# Changes to a minibinder against an HTH hxlR-type protein

The target is an HTH hxlR-type domain-containing protein from Bacillota.

Target sequence: MAESNKKTFYCNVELSLDIIGGKWKPLIIHHIGGAGVIRYGQLKRKIPNINERVLSRQLRELEEANLIQRKIYDEVPPRVEYSLIGMGKTLVPILNELGSWGAEYNQTYQHGEVDFENEYTE

Starting binder: QEIDYSDEELQDIADDLYNYFYYKTKSTDLDEFKEFLEKYFKKMKERGMSEESLDELYEKAIKVFKNRQ

Folding the sequences together gives this model.
């Protein structure tokens, strides 16, 4: 069953935030897009502050929004993978532009530190 | 010839076992999940997973189940 209720929005930015807004969904889309194909645990490790119940719900909502797909391989042991589909793929350049804006803001105001590559000692 | 699994690999398997179980059944019944695990564990043991890894995987899978409730 598709939608249970329709909402009224007063601009397209509000509509977009209802679909992909919040702390987690843009991050989830960004990391799935960067990986191409990713397992649940791999994604969880890329977003270390998210708990399992929240991640599971966000993934389900993104799937229901037709932005990601879940592929299940009935092998031994089973494997479950996520990837962007359809309009989910079109969000990648948009989120890259958002990241570029954030980088410029941070260059101007030194808001924080961004760790693009964490290399761990073995 | 046994297959050696890291803790991270066992955690990934545990997450995928629960995600597959829930996708397939929509069940929140622990006994049903245990039956599902038993079927897969027999096959994983046949494929070379040690009893020690299976015990660890079981504990991780049950923890995943509880954390998702």
């Amino acid at each position: 069953m598709a939608e249970s209720n329709k909402k009224t929005f007063y601009c397209n930015v509000e509509l977009s935030l209802d679909i992909i807004g919040g702390k987690w969904k843009p991050l989830i889309i960004h990391h799935i897009g960067g990986a191409g194909v990713i397992r649940y645990g791999q994604l969880k490790r890329k977003i270390p502050n998210i708990n399992e119940r929240v991640l599971s719900r966000q993934l389900r909502e993104l799937e229901e929004a037709n932005l990601i797909q879940r592929k299940i391989y009935d092998e031994v042991p089973p494997r479950v993978e996520y990837s962007l589909i359809g309009m989910g793929k079109t969000l990648v350049p948009i989120l890259n532009e958002l990241g570029s804006w954030g980088a410029e803001y941070n260059q101007t105001y030194q808001h924080g530190e961004v760790d693009f590559e964490n290399e761990y000692t073995e | 010839q046994e297959i050696d699994y890291s803790d991270e690999e066992l955690q990934d398997i545990a997450d995928d076992l629960y995600n597959y179980f829930y996708y397939k059944t929509k069940s929140t019944d622990l006994d049903e999940f245990k039956e599902f695990l038993e079927k897969y564990f027999k096959k994983m043991k046949e494929r070379g997973m040690s009893e020690e890894s299976l015990d660890e995987l079981y504990e991780k899978a049950i923890k995943v189940f509880k954390n998702r409730q």

All structures and binding effects described here were predicted by computation, and none was measured.

## Step 1: E8→G + D16→H + R47→Q

These changes to the starting binder, which served as the first template, were predicted to be very harmful. In the binder's first helix, E8 had formed a salt bridge with target R45. Binder D16 had formed one with target R39, lain against target R79 and V80, and hydrogen-bonded to the V80 backbone. In the second helix, R47 had rested on target V76.

The variant could not be placed reliably on the target. Removing acids that faced arginines is a plausible cause, though no single change could be blamed. The template was kept.

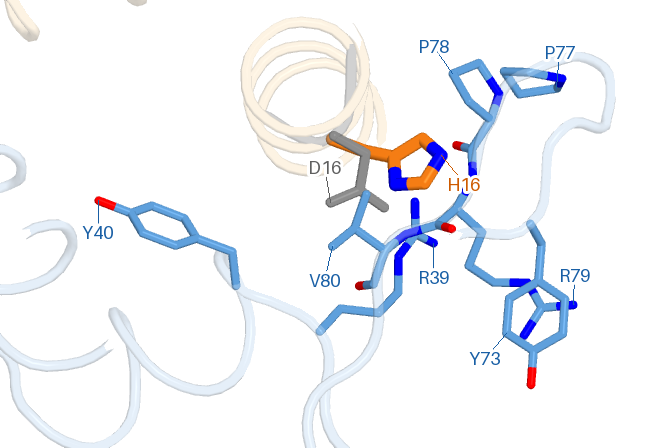
D16→H near target R39, R79 and V80, with the variant laid onto the earlier pose, the old side chain in gray, the new one in orange and target residues in blue. Dashes in these pictures mark polar contacts in a single prediction; a bond that most other predictions lack is treated as absent in the text.

## Step 2: D15→Y

This change in the first helix was predicted to be very helpful. Binder D15 had touched target Y40 while holding its negative charge close to target E52. The tyrosine lay against target Y40, G41 and E52 and hydrogen-bonded to E52, so it probably both relieved a repulsion and filled the site better.

Elsewhere, binder N67 gained a hydrogen bond to target E52 and binder Y23 reached target R70, while binder N19 loosened from target V80. This variant became the template.

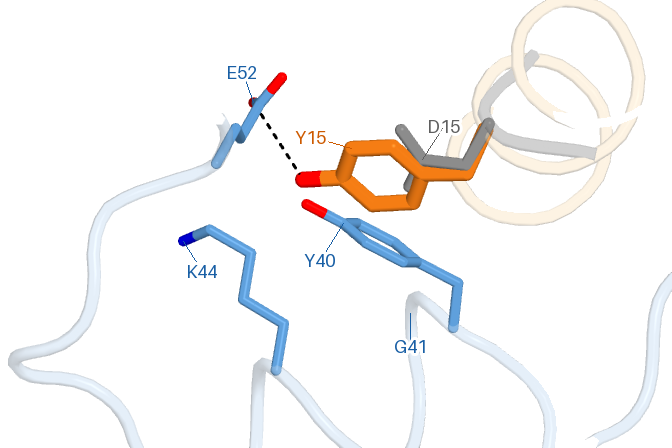
D15→Y beside target Y40, G41 and E52.

## Step 3: Y23→G

Glycine at this first-helix position was predicted to be harmful. Binder Y23 had covered target R70 and I72, whereas glycine made no lasting contact. Gains by the binder's second helix near target E75 and V76 did not compensate. The lost packing probably mattered, and glycine also tends to destabilize helices. The change was dropped.

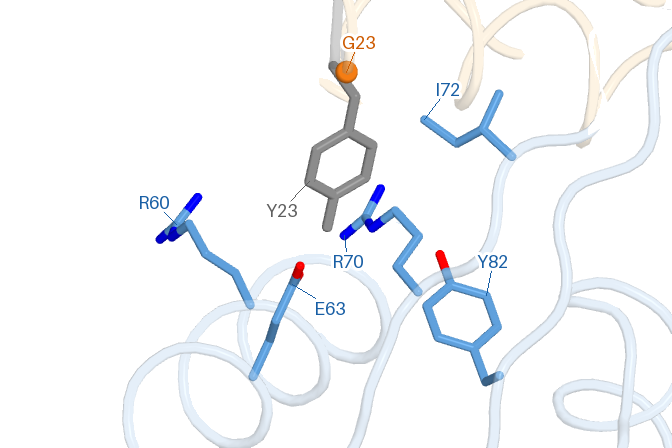
Y23→G near target R70 and I72.

## Step 4: Y15→D + N19→D + N67→E

Together, these changes were predicted to be very harmful. Binder D15 gave up the tyrosine's hydrogen bond and again sat near target E52. In the third helix, E67 replaced a hydrogen bond to that same glutamate with another negative charge.

Binder D19 gained a salt bridge with target R70 and a hydrogen bond to target Y82, but these did not rescue the set. Crowding acids around target E52 was the likely problem, consistent with step 2. The template stayed.

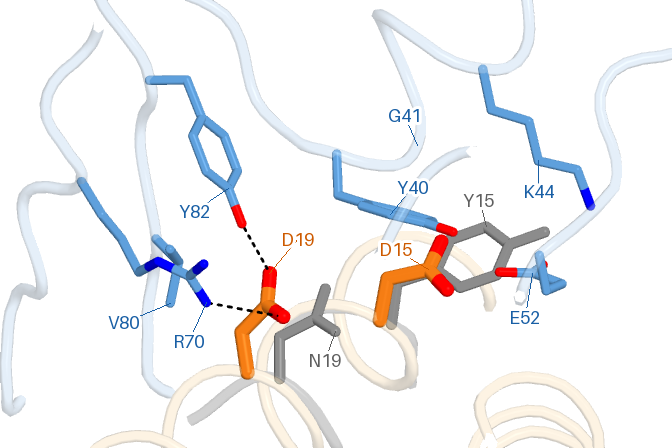
Y15→D + N19→D, with target Y40, E52, R70 and Y82.

## Step 5: I13→V + D16→E + Y20→N

This first-helix set was predicted to be very harmful, and no dependable pose emerged. Binder I13 had touched target P77, while binder Y20 had spread over target I72, D74 and P78 and hydrogen-bonded to D74. Both replacements were smaller.

Binder E16 kept its charge, but the extra length may have suited target R39 and the V80 backbone poorly. These effects could not be separated, and the set was discarded.

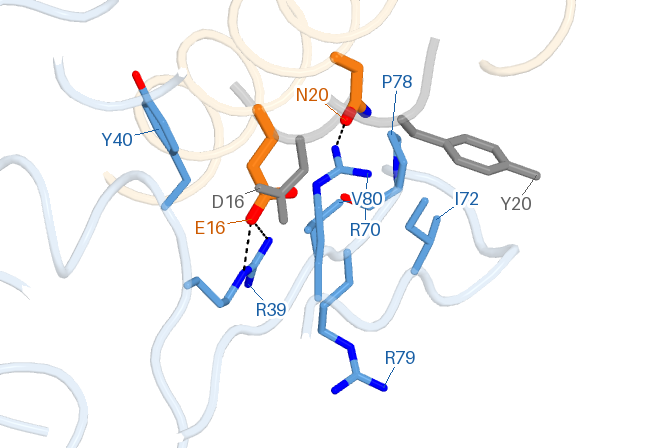
D16→E + Y20→N, with target R39, I72, P78 and V80.

## Step 6: D12→E + Y40→K + K43→W

The combination was predicted to be very harmful, with no trustworthy placement of the binder. In the template, binder D12 paired with target R45. From the second helix, binder Y40 hydrogen-bonded to target D74 and lay on target V76 and P78, while binder K43 touched V76.

A longer acid, a lost ring or a bulky tryptophan could each have disturbed the fit, but the cause remained unresolved. None was retained.

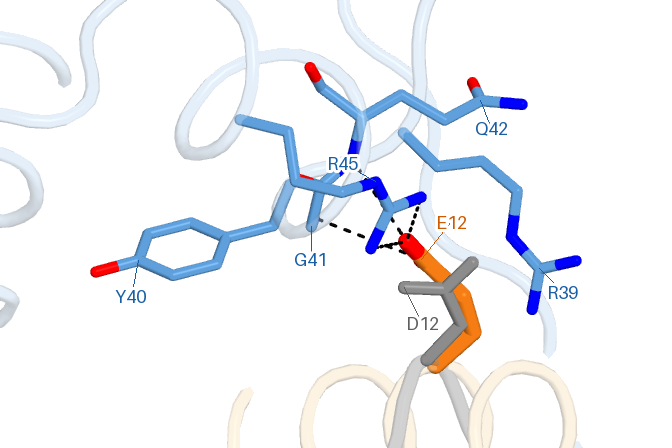
D12→E near target R39, Q42 and R45.

## Step 7: E8→I + N19→F + Y23→H

These first-helix changes were predicted to be harmful. Binder I8 could not form the salt bridge with target R45 and only grazed it. Binder H23 kept target I72 but lost R70. Although binder F19 sat more fully against target Y40 and V80, binder R68 lost its packing with target Y40 and E52.

The new hydrophobic contact apparently did not repay these losses, and the template remained.

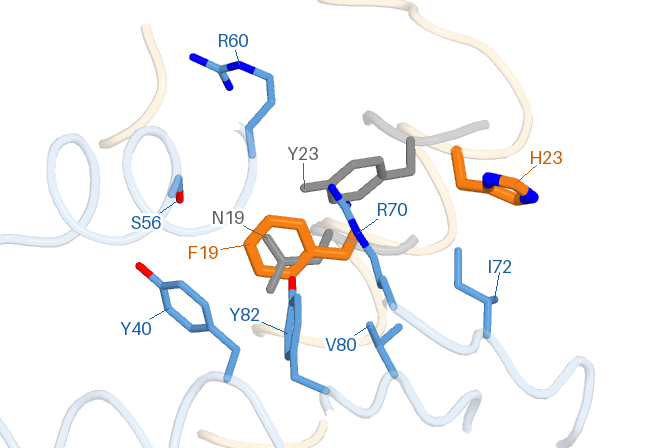
N19→F + Y23→H, with target Y40, R70, I72 and V80.

## Step 8: Y20→F + Y40→I + R47→A

This trio was predicted to be harmless. Binder F20 kept the ring contacts with target I72, D74 and P78, without the hydrogen bond to D74. Binder I40 also lacked its predecessor's bond to D74 and merely brushed target V76 and P78. Binder A47 no longer reached V76.

Those hydrogen bonds and the second helix's hold on this target loop therefore seemed partly dispensable. With no gain, the template was unchanged.

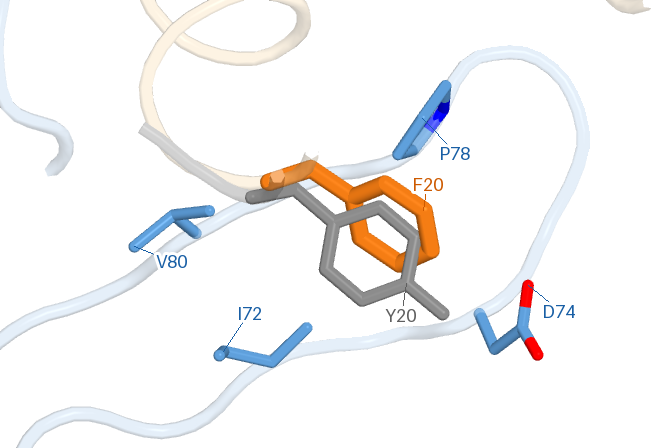
Y20→F beside target I72, D74 and P78.

## Step 9: Y15→H + Y23→H + R68→M

The prediction for this set was harmful. Binder H15 still hydrogen-bonded to target E52 but no longer packed against it, and binder H23 again fell short of target R70. In the third helix, M68 kept the arginine's packing on target Y40 and E52 while losing its hydrogen bond and salt bridge to them.

Smaller rings may have covered the surface less well, though the lost polar contacts could also have contributed. The set was not adopted.

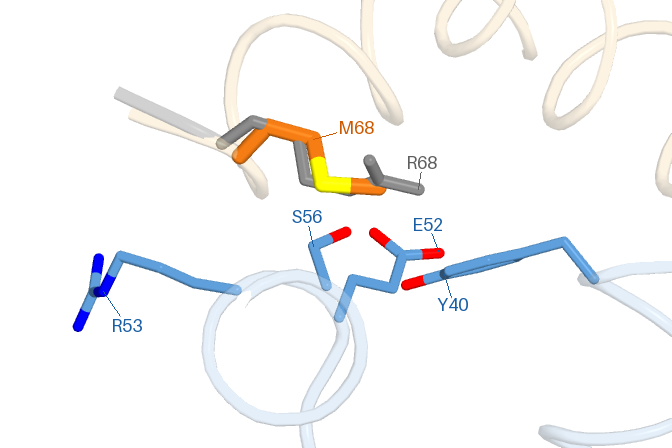
R68→M beside target Y40 and E52.

## Step 10: Y23→F

Alone, this change was predicted to be harmless. Binder F23 stayed on target I72 but lost contact with R70, while binder M44 gained contact with target V76. The hydroxyl appeared unnecessary, and touching R70 was evidently not essential either. The template kept its tyrosine.

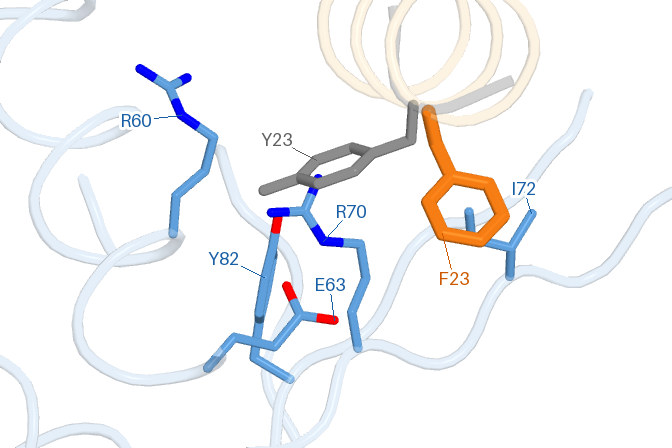
Y23→F near target R70 and I72.

## Step 11: Y23→F + Y40→R + R68→Y

In combination, these changes were predicted to be harmful. Binder F23 covered target R70 and I72. Binder R40 traded the ring's packing on target V76 and P78 for a salt bridge with target D74 and a hydrogen bond to the E75 backbone. Binder Y68 lost the salt bridge with target E52 but lay against target Y40, E52 and S56, still hydrogen-bonding to Y40.

The contacts did not clearly explain the decline. Given step 10, binder positions 40 and 68 were the likelier sources. The template stood.

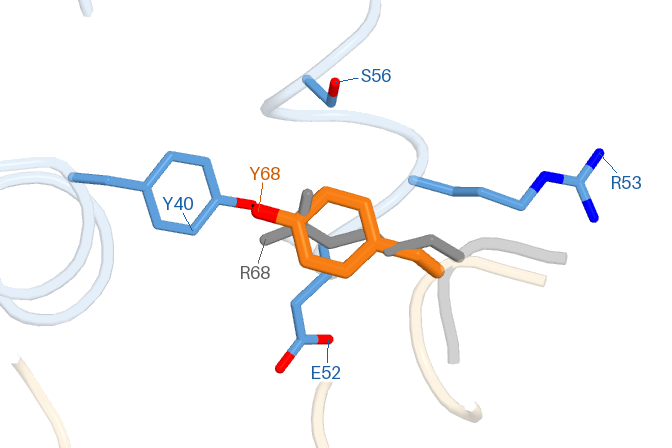
R68→Y beside target Y40, E52 and S56.

## Step 12: Y23→F + Y40→Q + R68→M

This set was predicted to be helpful. Binder F23 preserved the packing on target R70 and I72. Binder Q40 lost the tyrosine's hydrogen bond to target D74 and only skimmed target V76, P77 and P78, while binder K24 gained a salt bridge with D74. Binder M68 lay on target Y40 and E52 without the arginine's polar bonds.

Only positions 40 and 68 differed from step 11, so glutamine and methionine were favored as a pair over arginine and tyrosine. Perhaps Q40 left target D74 free for binder K24. All three changes entered the template.

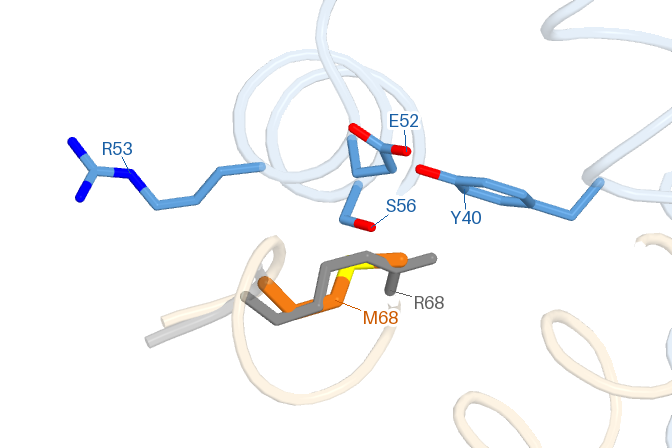
R68→M beside target Y40 and E52.

## Step 13: Q1→H + Y22→K + M44→I

These changes were predicted to be harmless. Binder position 1, at the N-terminus, and position 22, in the first helix, had no persistent target contact before or after. In the second helix, I44 touched target P77 as methionine had, suggesting that either hydrophobic side chain would serve. The template was left as it was.

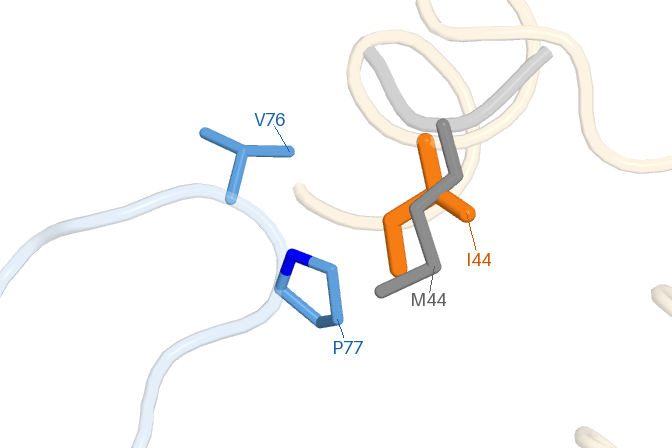
M44→I near target V76 and P77.

## Step 14: N19→Q + F36→A + V64→A

Taken together, these changes were predicted to be helpful. Binder N19 had only just reached the target. The longer glutamine settled against target Y40, V80 and Y82 and hydrogen-bonded to Y82. Binder F23 also gained target R60, and the backbone of binder N67 bonded to that of target R53.

Binder positions 36 and 64, in the second and third helices, had no sustained target contact in either form. Q19 offered the most direct explanation, but the alanines may have altered how the helices sat. All three were carried forward.

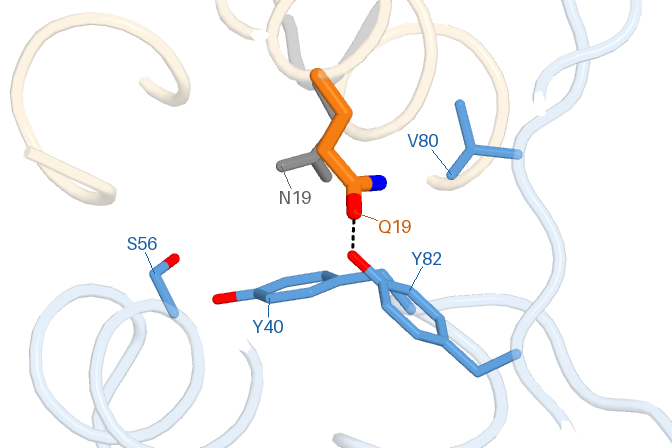
N19→Q beside target Y40, V80 and Y82.

## Step 15: Y15→N

Asparagine here was predicted to be harmful. Binder N15 touched target Y40 but lost the tyrosine's contacts with target G41 and E52, including the hydrogen bond. Since asparagine is neutral, the benefit in step 2 probably involved the tyrosine's size and reach as well as charge removal. The template kept Y15.

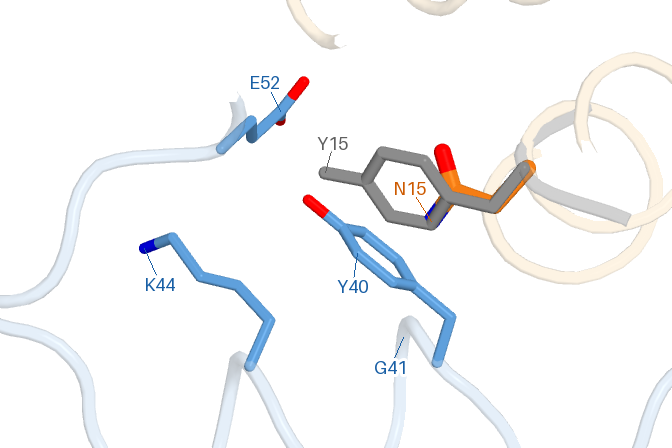
Y15→N near target Y40, G41 and E52.

## Step 16: Q19→Y

This replacement was predicted to be harmful. Binder Y19 still lay on target Y40 and V80, but hydrogen-bonded to target S56 instead of Y82. Binder F23 lost target R60, and the backbone bonds from binder N67 and M68 to target R53 and S56 disappeared. The bulky ring may have pushed neighboring parts of the binder away, so Q19 was retained.

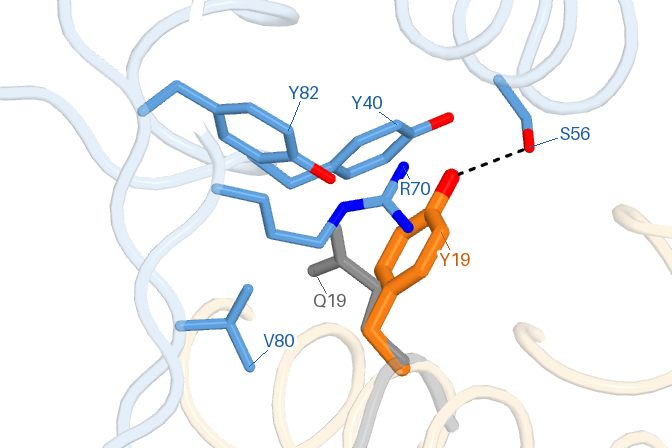
Q19→Y among target Y40, S56, V80 and Y82.

## Step 17: I13→Y + Y20→F + F23→L

This first-helix combination was predicted to be harmful. Binder Y13 touched target P77, as isoleucine had. Binder F20 kept its packing but lost the hydrogen bond to target D74, and the salt bridge from binder K24 to D74 also vanished. Binder L23 held target R70 and I72 but not R60.

F20 had been tolerated within step 8, so the other changes, or the altered surroundings of target D74, may have been responsible. The set was dropped.

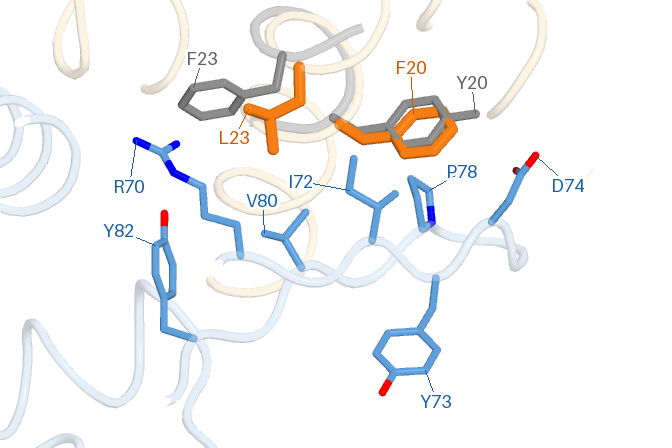
Y20→F + F23→L, with target R70, I72, D74 and P78.

## The resulting design

The best design came from step 14 and carried D15→Y + N19→Q + Y23→F + F36→A + Y40→Q + V64→A + R68→M. It was predicted to be a large improvement on the start, with a confidently modelled interface.

Final binder: QEIDYSDEELQDIAYDLYQYFYFKTKSTDLDEFKEALEKQFKKMKERGMSEESLDELYEKAIKAFKNMQ

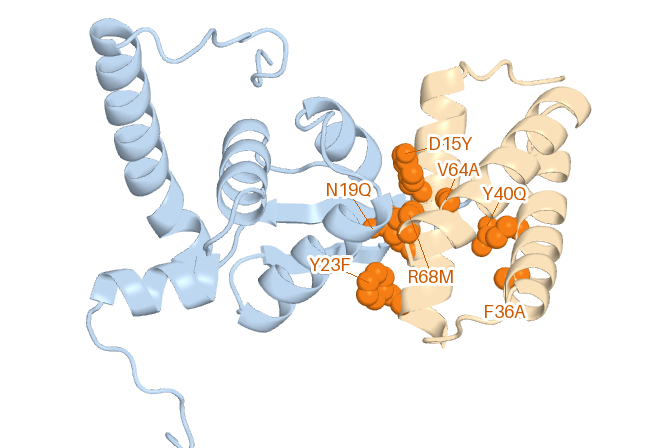
The final complex, with the target in pale blue, the binder in pale orange and side chains that differ from the start as orange spheres.

## What this target wants from a binder

The binder's first helix carried most of the modelled interface. The predictions favored tyrosine at position 15, against target Y40, G41 and E52, and glutamine at 19, reaching target Y82. They also favored six-membered aromatic rings at binder 20, over target I72 and P78, and at binder 23, over target I72 and R70. Binder I13 and L17 supplied hydrophobic contact with target P77 and P78.

The favored designs kept binder E8 and D12 facing target R45, and binder D16 facing target R39, although these acids were never changed alone. The second helix appeared more tolerant at binder 44 and 47. Glutamine at binder 40 and methionine at 68 were favored in combination, alongside a salt bridge from binder K24 to target D74.

The predictions argued against acids near target E52, asparagine at binder 15, tyrosine at 19 and glycine at 23. Sets that altered binder D12 or D16 fared especially badly, even when the charge was preserved.